# Side-chain chemistry at a minibinder interface with a DUF892 protein

A surface that mixes leucines and aromatic rings with charged and polar groups poses a chemical problem: a binder must cover the nonpolar parts without depriving their polar neighbours of water or bonding partners. The target here, a DUF892 family protein from Halobacteria, presents such a mostly helical surface to a 74-residue minibinder. All structures and shifts in binding are computed predictions, and none has been checked by experiment.

Target sequence: MSDHQTEVRDFRDLFVAELEGVYDMELKLVDALEEMSGAATNDNLSKGFAIHRTETETQVEHVEAAFDALGREPTRRDNRIVDGLLAERERFDAGVSDDAVLNTYYLTAAIATERFEITSYEGLLVTAEQANLGADVTEPLERNLEQEAKTLRKLQALVEGTDGRTLWDRLPGSKRS

Starting binder: SPEYMNAEEKRLVRNLEDFIARRIASGKPGDLDADELQILMSAVKSYRQENDASREFLARVHELMVNLWGLIYS

Predicted complex (target, then binder):
Amino acid sequence: MSDHQTEVRDFRDLFVAELEGVYDMELKLVDALEEMSGAATNDNLSKGFAIHRTETETQVEHVEAAFDALGREPTRRDNRIVDGLLAERERFDAGVSDDAVLNTYYLTAAIATERFEITSYEGLLVTAEQANLGADVTEPLERNLEQEAKTLRKLQALVEGTDGRTLWDRLPGSKRS
Amino acid sequence: SPEYMNAEEKRLVRNLEDFIARRIASGKPGDLDADELQILMSAVKSYRQENDASREFLARVHELMVNLWGLIYS
Repeated sequence: MSDHQTEVRDFRDLFVAELEGVYDMELKLVDALEEMSGAATNDNLSKGFAIHRTETETQVEHVEAAFDALGREPTRRDNRIVDGLLAERERFDAGVSDDAVLNTYYLTAAIATERFEITSYEGLLVTAEQANLGADVTEPLERNLEQEAKTLRKLQALVEGTDGRTLWDRLPGSKRS
Repeated sequence: SPEYMNAEEKRLVRNLEDFIARRIASGKPGDLDADELQILMSAVKSYRQENDASREFLARVHELMVNLWGLIYS
């Protein structure tokens, strides 16, 4: 535990600590997408991962722009939640042989990752408001949030036709069953 | 379950194939239209809920979903 990487005494300190965690997250996701692009045997999936890596690199640039607007050098704070997401994917990849089962896991894991990214950017924007930070800090982060929301909508659209019933269809009050 | 696709299943698959082909031909991986994708996948879901879908249809839709998934990350 890096208990003194950033002492959090006020909302500005909290914003910086959160931004450092988001920076670490984006850099880890760039690396993961490069690995997945190289490992994927489906050509369209491999190309999609490579393209998404490039888009994630743009998101890294936007986070760096937020640091610059604060007058700070970009620094990383180890993001243990992203580590957990990536480690779980590796475990399922090693333990599941049925392609349809594995692909369903990967799709839901992608959705979980996108929701964590969205939550992280939303948290940054809430904290930025509390810290009274200006648009030069928040605008590049808002662009990232918008892109992540678009990606989530596409993944959710794809899940619509997944074989069998979704967890949603099994919840009380579902009208589609 | 039937083995081979019927005419309606072929139409649903062709709509997905055409969507993918337009997306690949555009050269803009980020331009995938989520609203159109939702319409296409909702039609597949509705069909599967109302019908005993063929094995060929399910296999082909699965293959197309993997392809679409790769395109979503653009």

Each trial makes swaps in the binder and is compared with the parent, the best design so far.

## Helix 3 and the flanking contacts

What does Y73T do, given that binder Tyr73 rests against target Phe49, His52 and Thr151? Predicted binding is far weaker, and the starting design stays the parent. No reliable pose emerges, but threonine is probably too short and polar to cover this patch.

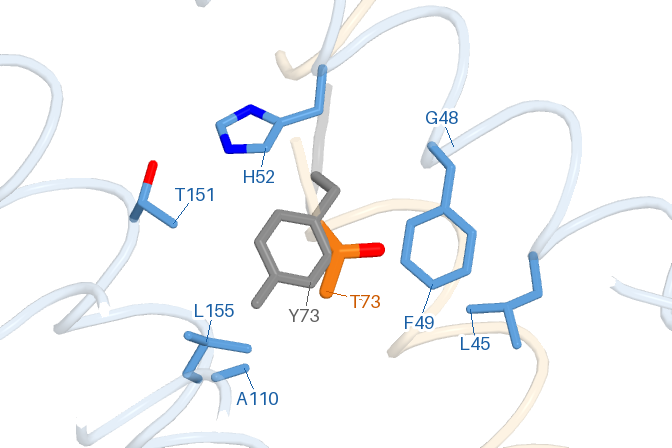
Y73T overlaid on the parent's pose near target Phe49, His52 and Thr151, with the old side chain gray, the new one orange and target residues blue. Here and below, any dashes link polar atoms that lie close in one sampled model; the text goes by what most predictions agree on, which may be fewer bonds.

Binder Ala34 meets target Arg153 and Lys154, binder Leu71 grazes target Asn44, and binder Ile72 lies on target Lys154, Leu155 and Leu158. How does A34Y+L71P+I72R+Y73R fare? The predicted effect is strongly negative, and the parent stands. The complex is uncertain, though proline in a helix and charges at packing positions are both plausible costs.

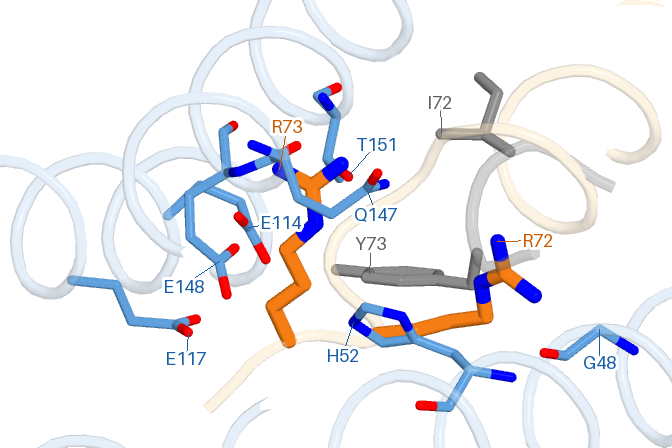
Y73R and I72R on the parent's pose, near target His52, Glu114 and Thr151.

What follows from R48N, where binder Arg48 in helix 2 forms a salt bridge with target Asp163? Much weaker predicted binding rules the swap out. The variant has no dependable pose, but short, neutral asparagine presumably cannot replace the charge pair.

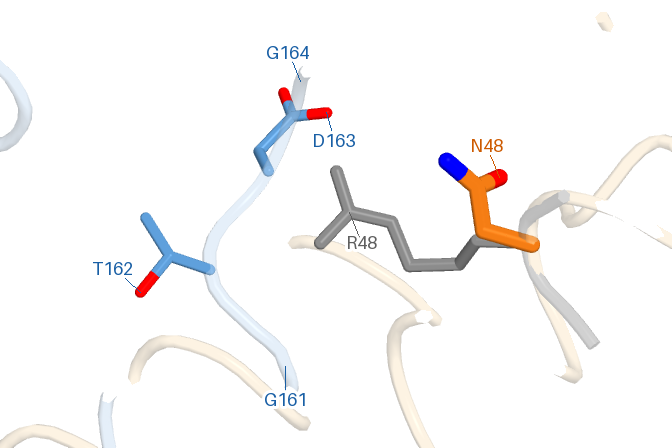
R48N on the parent's pose, beside target Thr162 and Asp163.

Binder Leu68 leans on target Leu158. What is the effect of L68F? Predicted binding is weaker, so leucine stays. Although the new contacts are unknown, a rigid ring may fit here less well than a compact aliphatic group.

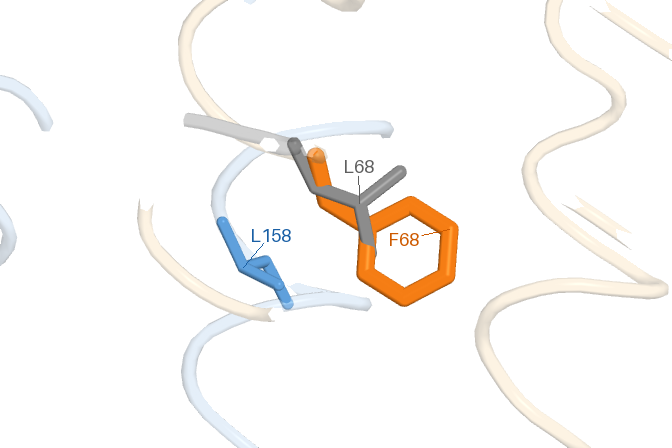
L68F beside target Leu158.

How does L32G+L71S compare, when binder Leu32 reaches from a loop to target Lys154 and binder Leu71 only brushes target Asn44? The predicted effect is large and negative, and the pair is dropped. No trustworthy structure results; losing either leucine could cost packing, at the interface or within the binder.

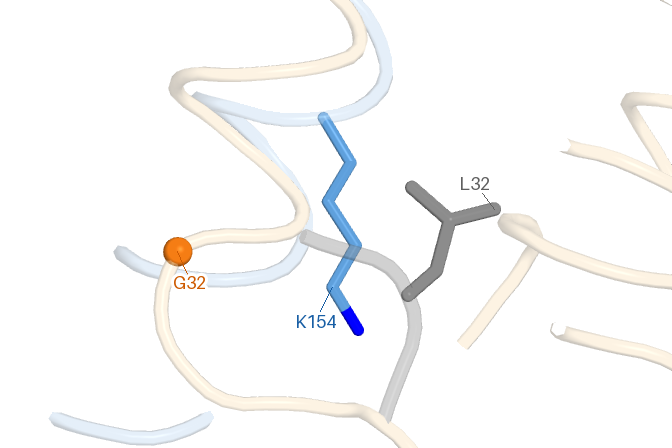
L32G on the parent's pose, next to target Lys154.

Binder Met41 contacts target Leu158, Glu160 and Gly161, and binder Ser42 hydrogen-bonds to that glutamate. Binder Val66 meets target Asn42, while binder Ile72 covers target Lys154, Leu155 and Leu158. What comes of M41R+S42E+V66H+I72F? Predicted binding is much weaker, leaving the parent in place. The pose is unresolved, and repulsion between binder Glu42 and target Glu160 is just one possible cause.

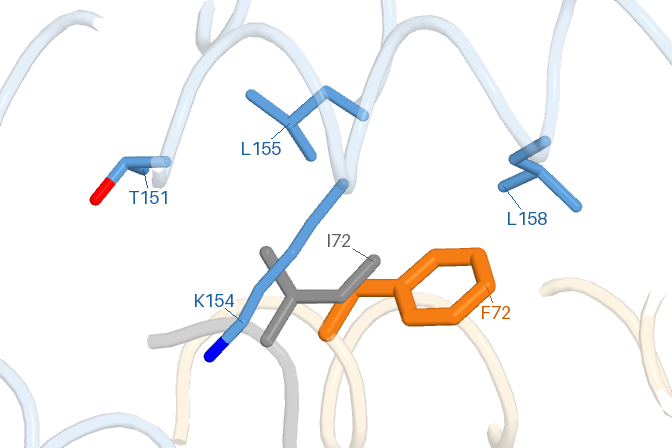
I72F among target Thr151, Lys154, Leu155 and Leu158.

What about L37W+Y73N, which alters binder Leu37, against target Ala157 and Leu158, along with the binder's tyrosine by target Phe49? The parent is kept, because the predicted effect is sharply negative. Without a credible pose, crowding by tryptophan cannot be told apart from lost coverage at asparagine.

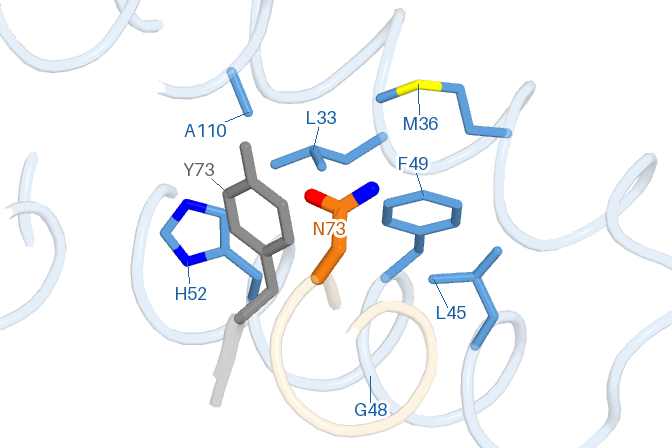
Y73N on the parent's pose, near target Gly48, Phe49 and His52.

## Helix 2 and the rim

Binder Gln49 skims target Arg176, and binder Ser74 has only glancing contact with target Ile51 and Glu55. What does Q49E+S74H bring? Predicted binding is far weaker, and neither swap is retained. The variant cannot be placed reliably, and such faint original contacts do not explain the loss.

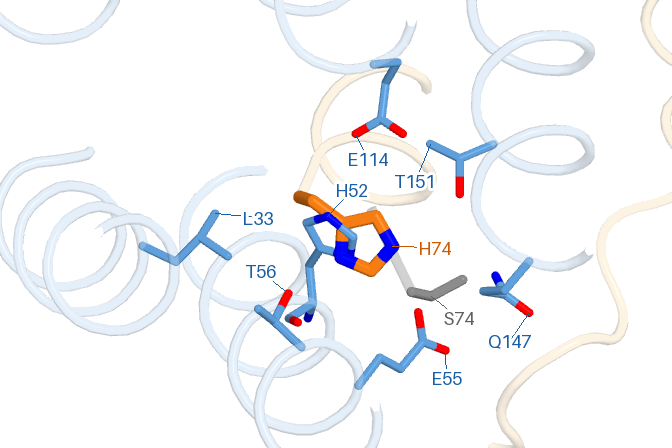
S74H on the parent's pose, near target His52, Glu55 and Thr56.

What happens with Q38G, where binder Gln38 sits against target Ala157? Predicted binding is far stronger, and this variant becomes the parent. Binder Gly38 lightly touches target Ala157, Gly161 and Thr162. Binder Ser42 trades its hydrogen bond with target Glu160 for one to the backbone of target Thr162. Binder Met41 loses target Glu160 and Gly161, while binder Val66 gains target Asn103. Glycine usually destabilizes helices, but removing the side chain here may let the target's loop settle against helix 2.

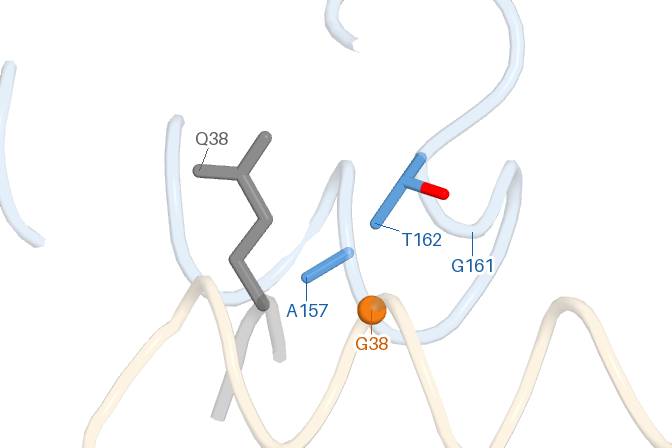
Q38G beside target Ala157, Gly161 and Thr162.

Binder Lys45 now forms a salt bridge with target Asp163, and binder Tyr73 contacts target Gly48, Phe49, His52 and Thr151. How does K45M+Y73H perform? Its predicted effect is strongly negative, so it is set aside. The bound arrangement is unclear; the missing charge, the smaller and more polar ring, or both could be responsible.

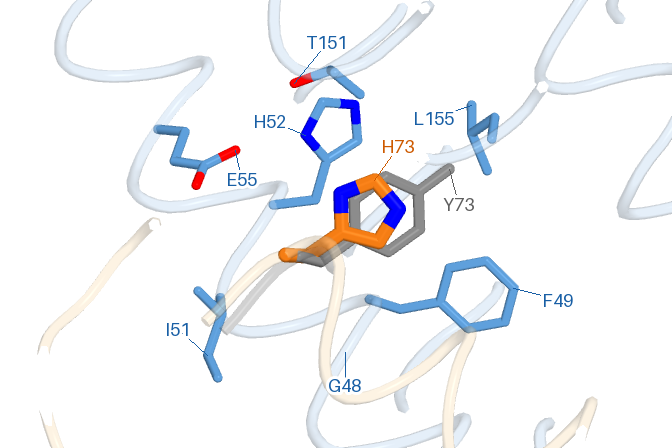
Y73H near target Gly48, Phe49, His52 and Thr151.

Binder Val66 touches target Asn42, Leu45 and Asn103, while binder Ser74 just reaches target Gly48 and Ile51. What does V66M+S74Q do? The predicted effect is positive, and both swaps enter the parent. Binder Met66 rests on target Asn103. Binder Gln74 hydrogen-bonds to the backbone of target Asn44 and lies along target Lys47 and Ile51. Glutamine's longer reach may secure the binder's end, although neither swap is tested alone.

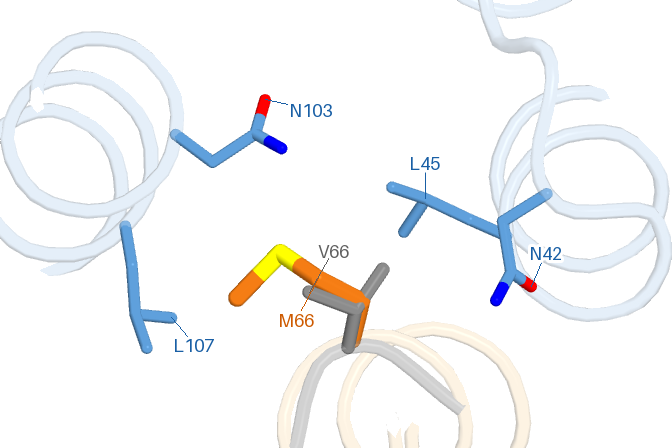
V66M with target Asn42, Leu45, Asn103 and Leu107.

## The nonpolar centre and its neighbours

Binder Trp69 nestles among target Leu45, Phe49, Tyr106, Leu107, Ala110 and Leu155, with binder Tyr73 on the adjoining patch. Where does W69F+Y73L stand? Predicted binding is essentially unchanged, and the parent remains. Binder Phe69 keeps the tryptophan's partners, while binder Leu73 holds target Gly48, Phe49 and His52 but loses Thr151. Binder His62 gains hydrogen bonds to target Thr104 and the backbone of target Ala100; binder Asn67 loses its bond to target Asn44. Together, these smaller nonpolar groups seem to cover the centre adequately.

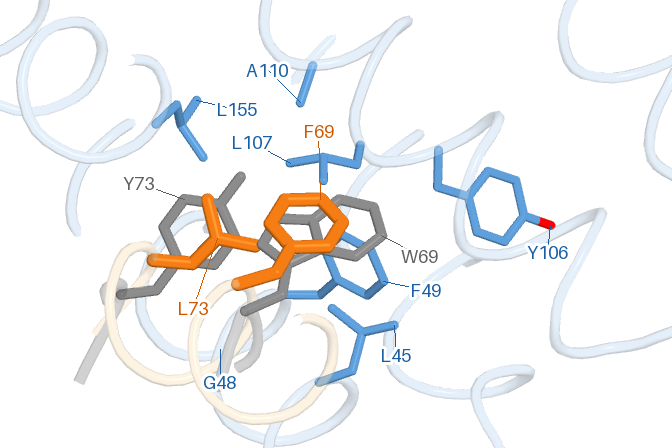
W69F+Y73L among target Leu45, Phe49, Tyr106 and Leu155.

What results from A34L+L37M, with binder Ala34 against target Lys154 and binder Leu37 against target Ala157 and Leu158? The predicted effect is negative, and the pair is discarded. Both replacements keep those partners, and binder Met66 gains target Asn42, but binder Leu32 loses target Lys154. Extra bulk may displace that loop leucine.

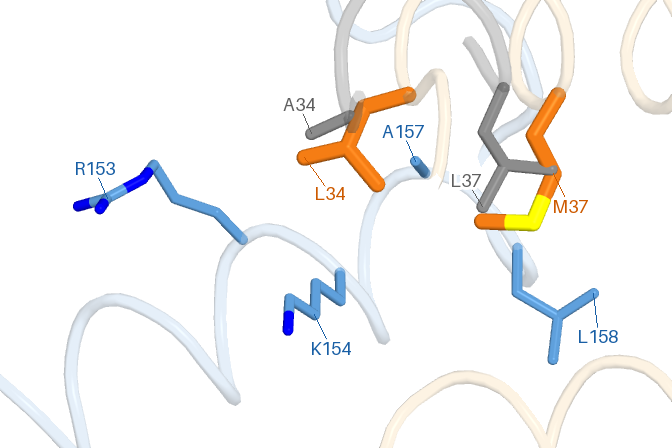
A34L+L37M facing target Arg153, Lys154, Ala157 and Leu158.

Binder Asn67 hydrogen-bonds to target Asn42 and Asn44, and binder Ile72 still covers target Lys154, Leu155 and Leu158. How does N67R+I72M turn out? Predicted binding is much weaker, so the parent carries on. No firm pose is available, but arginine may fit the amide network poorly, and flexible methionine may pack less snugly than isoleucine.

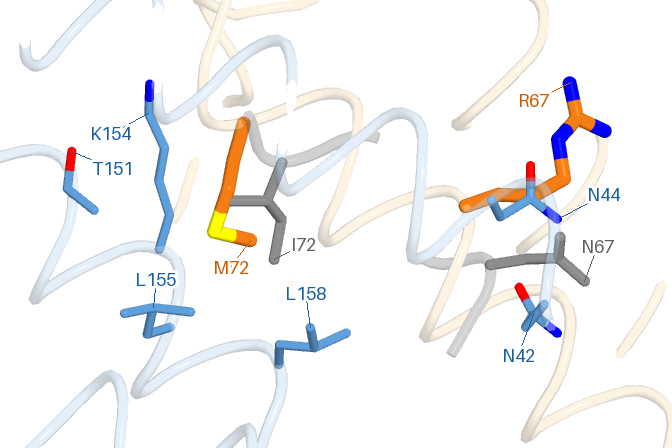
N67R+I72M with target Asn42, Asn44, Leu155 and Leu158.

What does M65I+G70N change, given that binder Met65 meets target Leu158 and binder Gly70 grazes target Asn44, Leu45 and Gly48? A large negative predicted effect keeps both swaps out. The geometry is uncertain: isoleucine may lack methionine's reach, or asparagine may crowd the space beside the glycine.

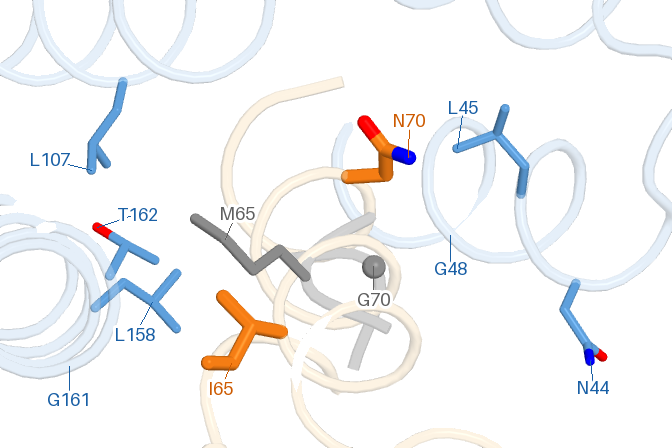
M65I+G70N near target Asn44, Leu45, Gly48 and Leu158.

And M66F+G70S, which replaces that same glycine and the binder's methionine on target Asn103? Predicted binding is far weaker, and the parent is unchanged. No convincing pose emerges. Both variants that replace binder Gly70 fare poorly, suggesting limited room, though each carries another swap.

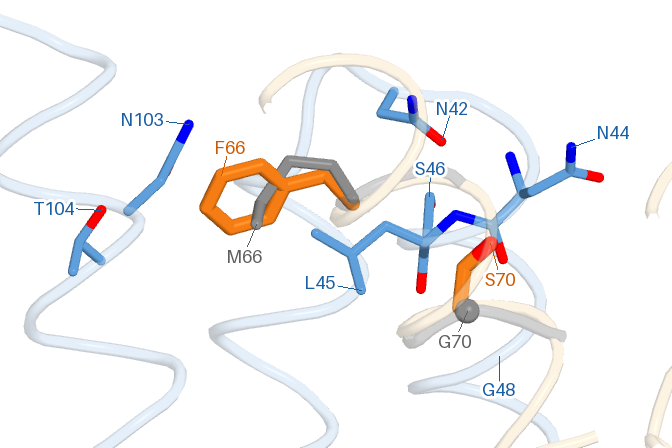
M66F+G70S on the parent's pose, near target Asn44, Leu45 and Asn103.

What does W69F do alone, in the pocket where binder Trp69 meets target Leu45, Phe49, Tyr106 and their neighbours? Predicted binding is weaker, so the parent keeps tryptophan. Phenylalanine touches the same residues, and binder His62 gains a hydrogen bond to the backbone of target Ala100, so the contacts do not explain the decline. The smaller ring may fill the pocket less fully. Since W69F+Y73L is neutral on this parent, binder Leu73 appears to compensate.

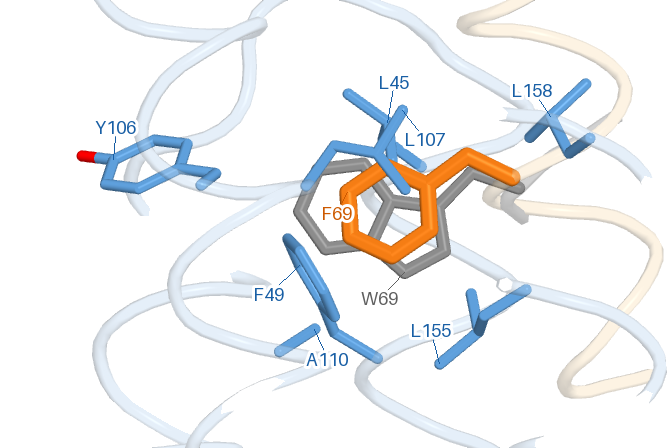
W69F among target Leu45, Phe49, Tyr106, Leu107 and Leu155.

Binder Ile39 brushes target Thr162, binder Leu68 meets target Leu158, and binder Trp69 and Tyr73 flank target Phe49. What is the result of I39A+L68I+W69F+Y73L? The predicted effect is positive, making this the new parent. Binder Ala39, Ile68 and Phe69 keep their predecessors' partners, binder Leu73 gives up target Thr151, and binder His62 gains a hydrogen bond to target Thr104. Because W69F+Y73L alone is neutral, I39A, L68I or both probably supply the advantage in this setting, perhaps through subtle changes in fit.

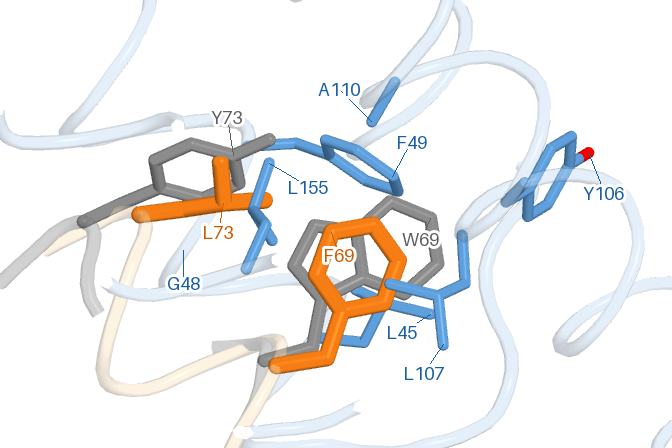
W69F and Y73L with target Leu45, Gly48, Phe49 and Leu107.

## The whole interface

The best design carries Q38G+I39A+V66M+L68I+W69F+Y73L+S74Q. Its predicted binding is far stronger than the starting binder's, and its interface is modelled with confidence.

Final binder: SPEYMNAEEKRLVRNLEDFIARRIASGKPGDLDADELGALMSAVKSYRQENDASREFLARVHELMMNIFGLILQ

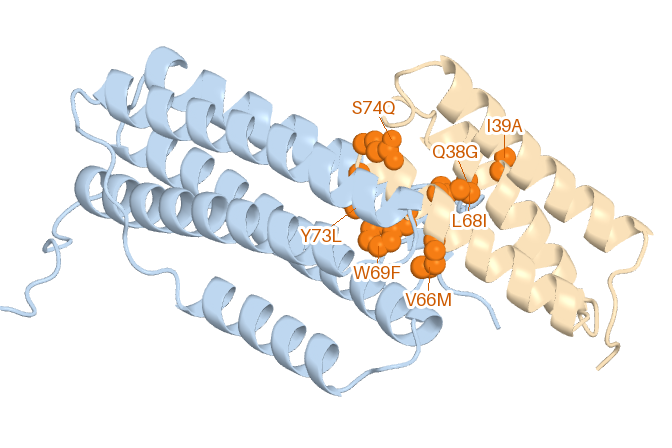
The final complex, with the target pale blue, the binder pale orange and side chains that differ from the start as orange spheres.

The predictions favor a nonpolar face on binder helix 3. An aromatic ring at binder position 69 fills the pocket around target Leu45, Phe49 and Tyr106. Binder position 73 suits tyrosine or leucine, and binder Phe69 does better alongside the leucine. Binder Leu37, Met41, Met65, Ile68 and Ile72 surround target Leu158 with nonaromatic, hydrophobic side chains.

Around this centre, they favor glycine at binder position 38, whose backbone hydrogen-bonds to that of target Thr162 in the final model. Binder Ser42, His62, Asn67 and Gln74 provide polar links along the rim.

They disfavor threonine at binder position 73, phenylalanine at 68 and, as tested in the starting design, asparagine in place of Arg48. Combined swaps give less certain warnings against other polar residues at binder position 73, replacing binder Gly70 or Ile72, and adding bulk at binder positions 34 and 37.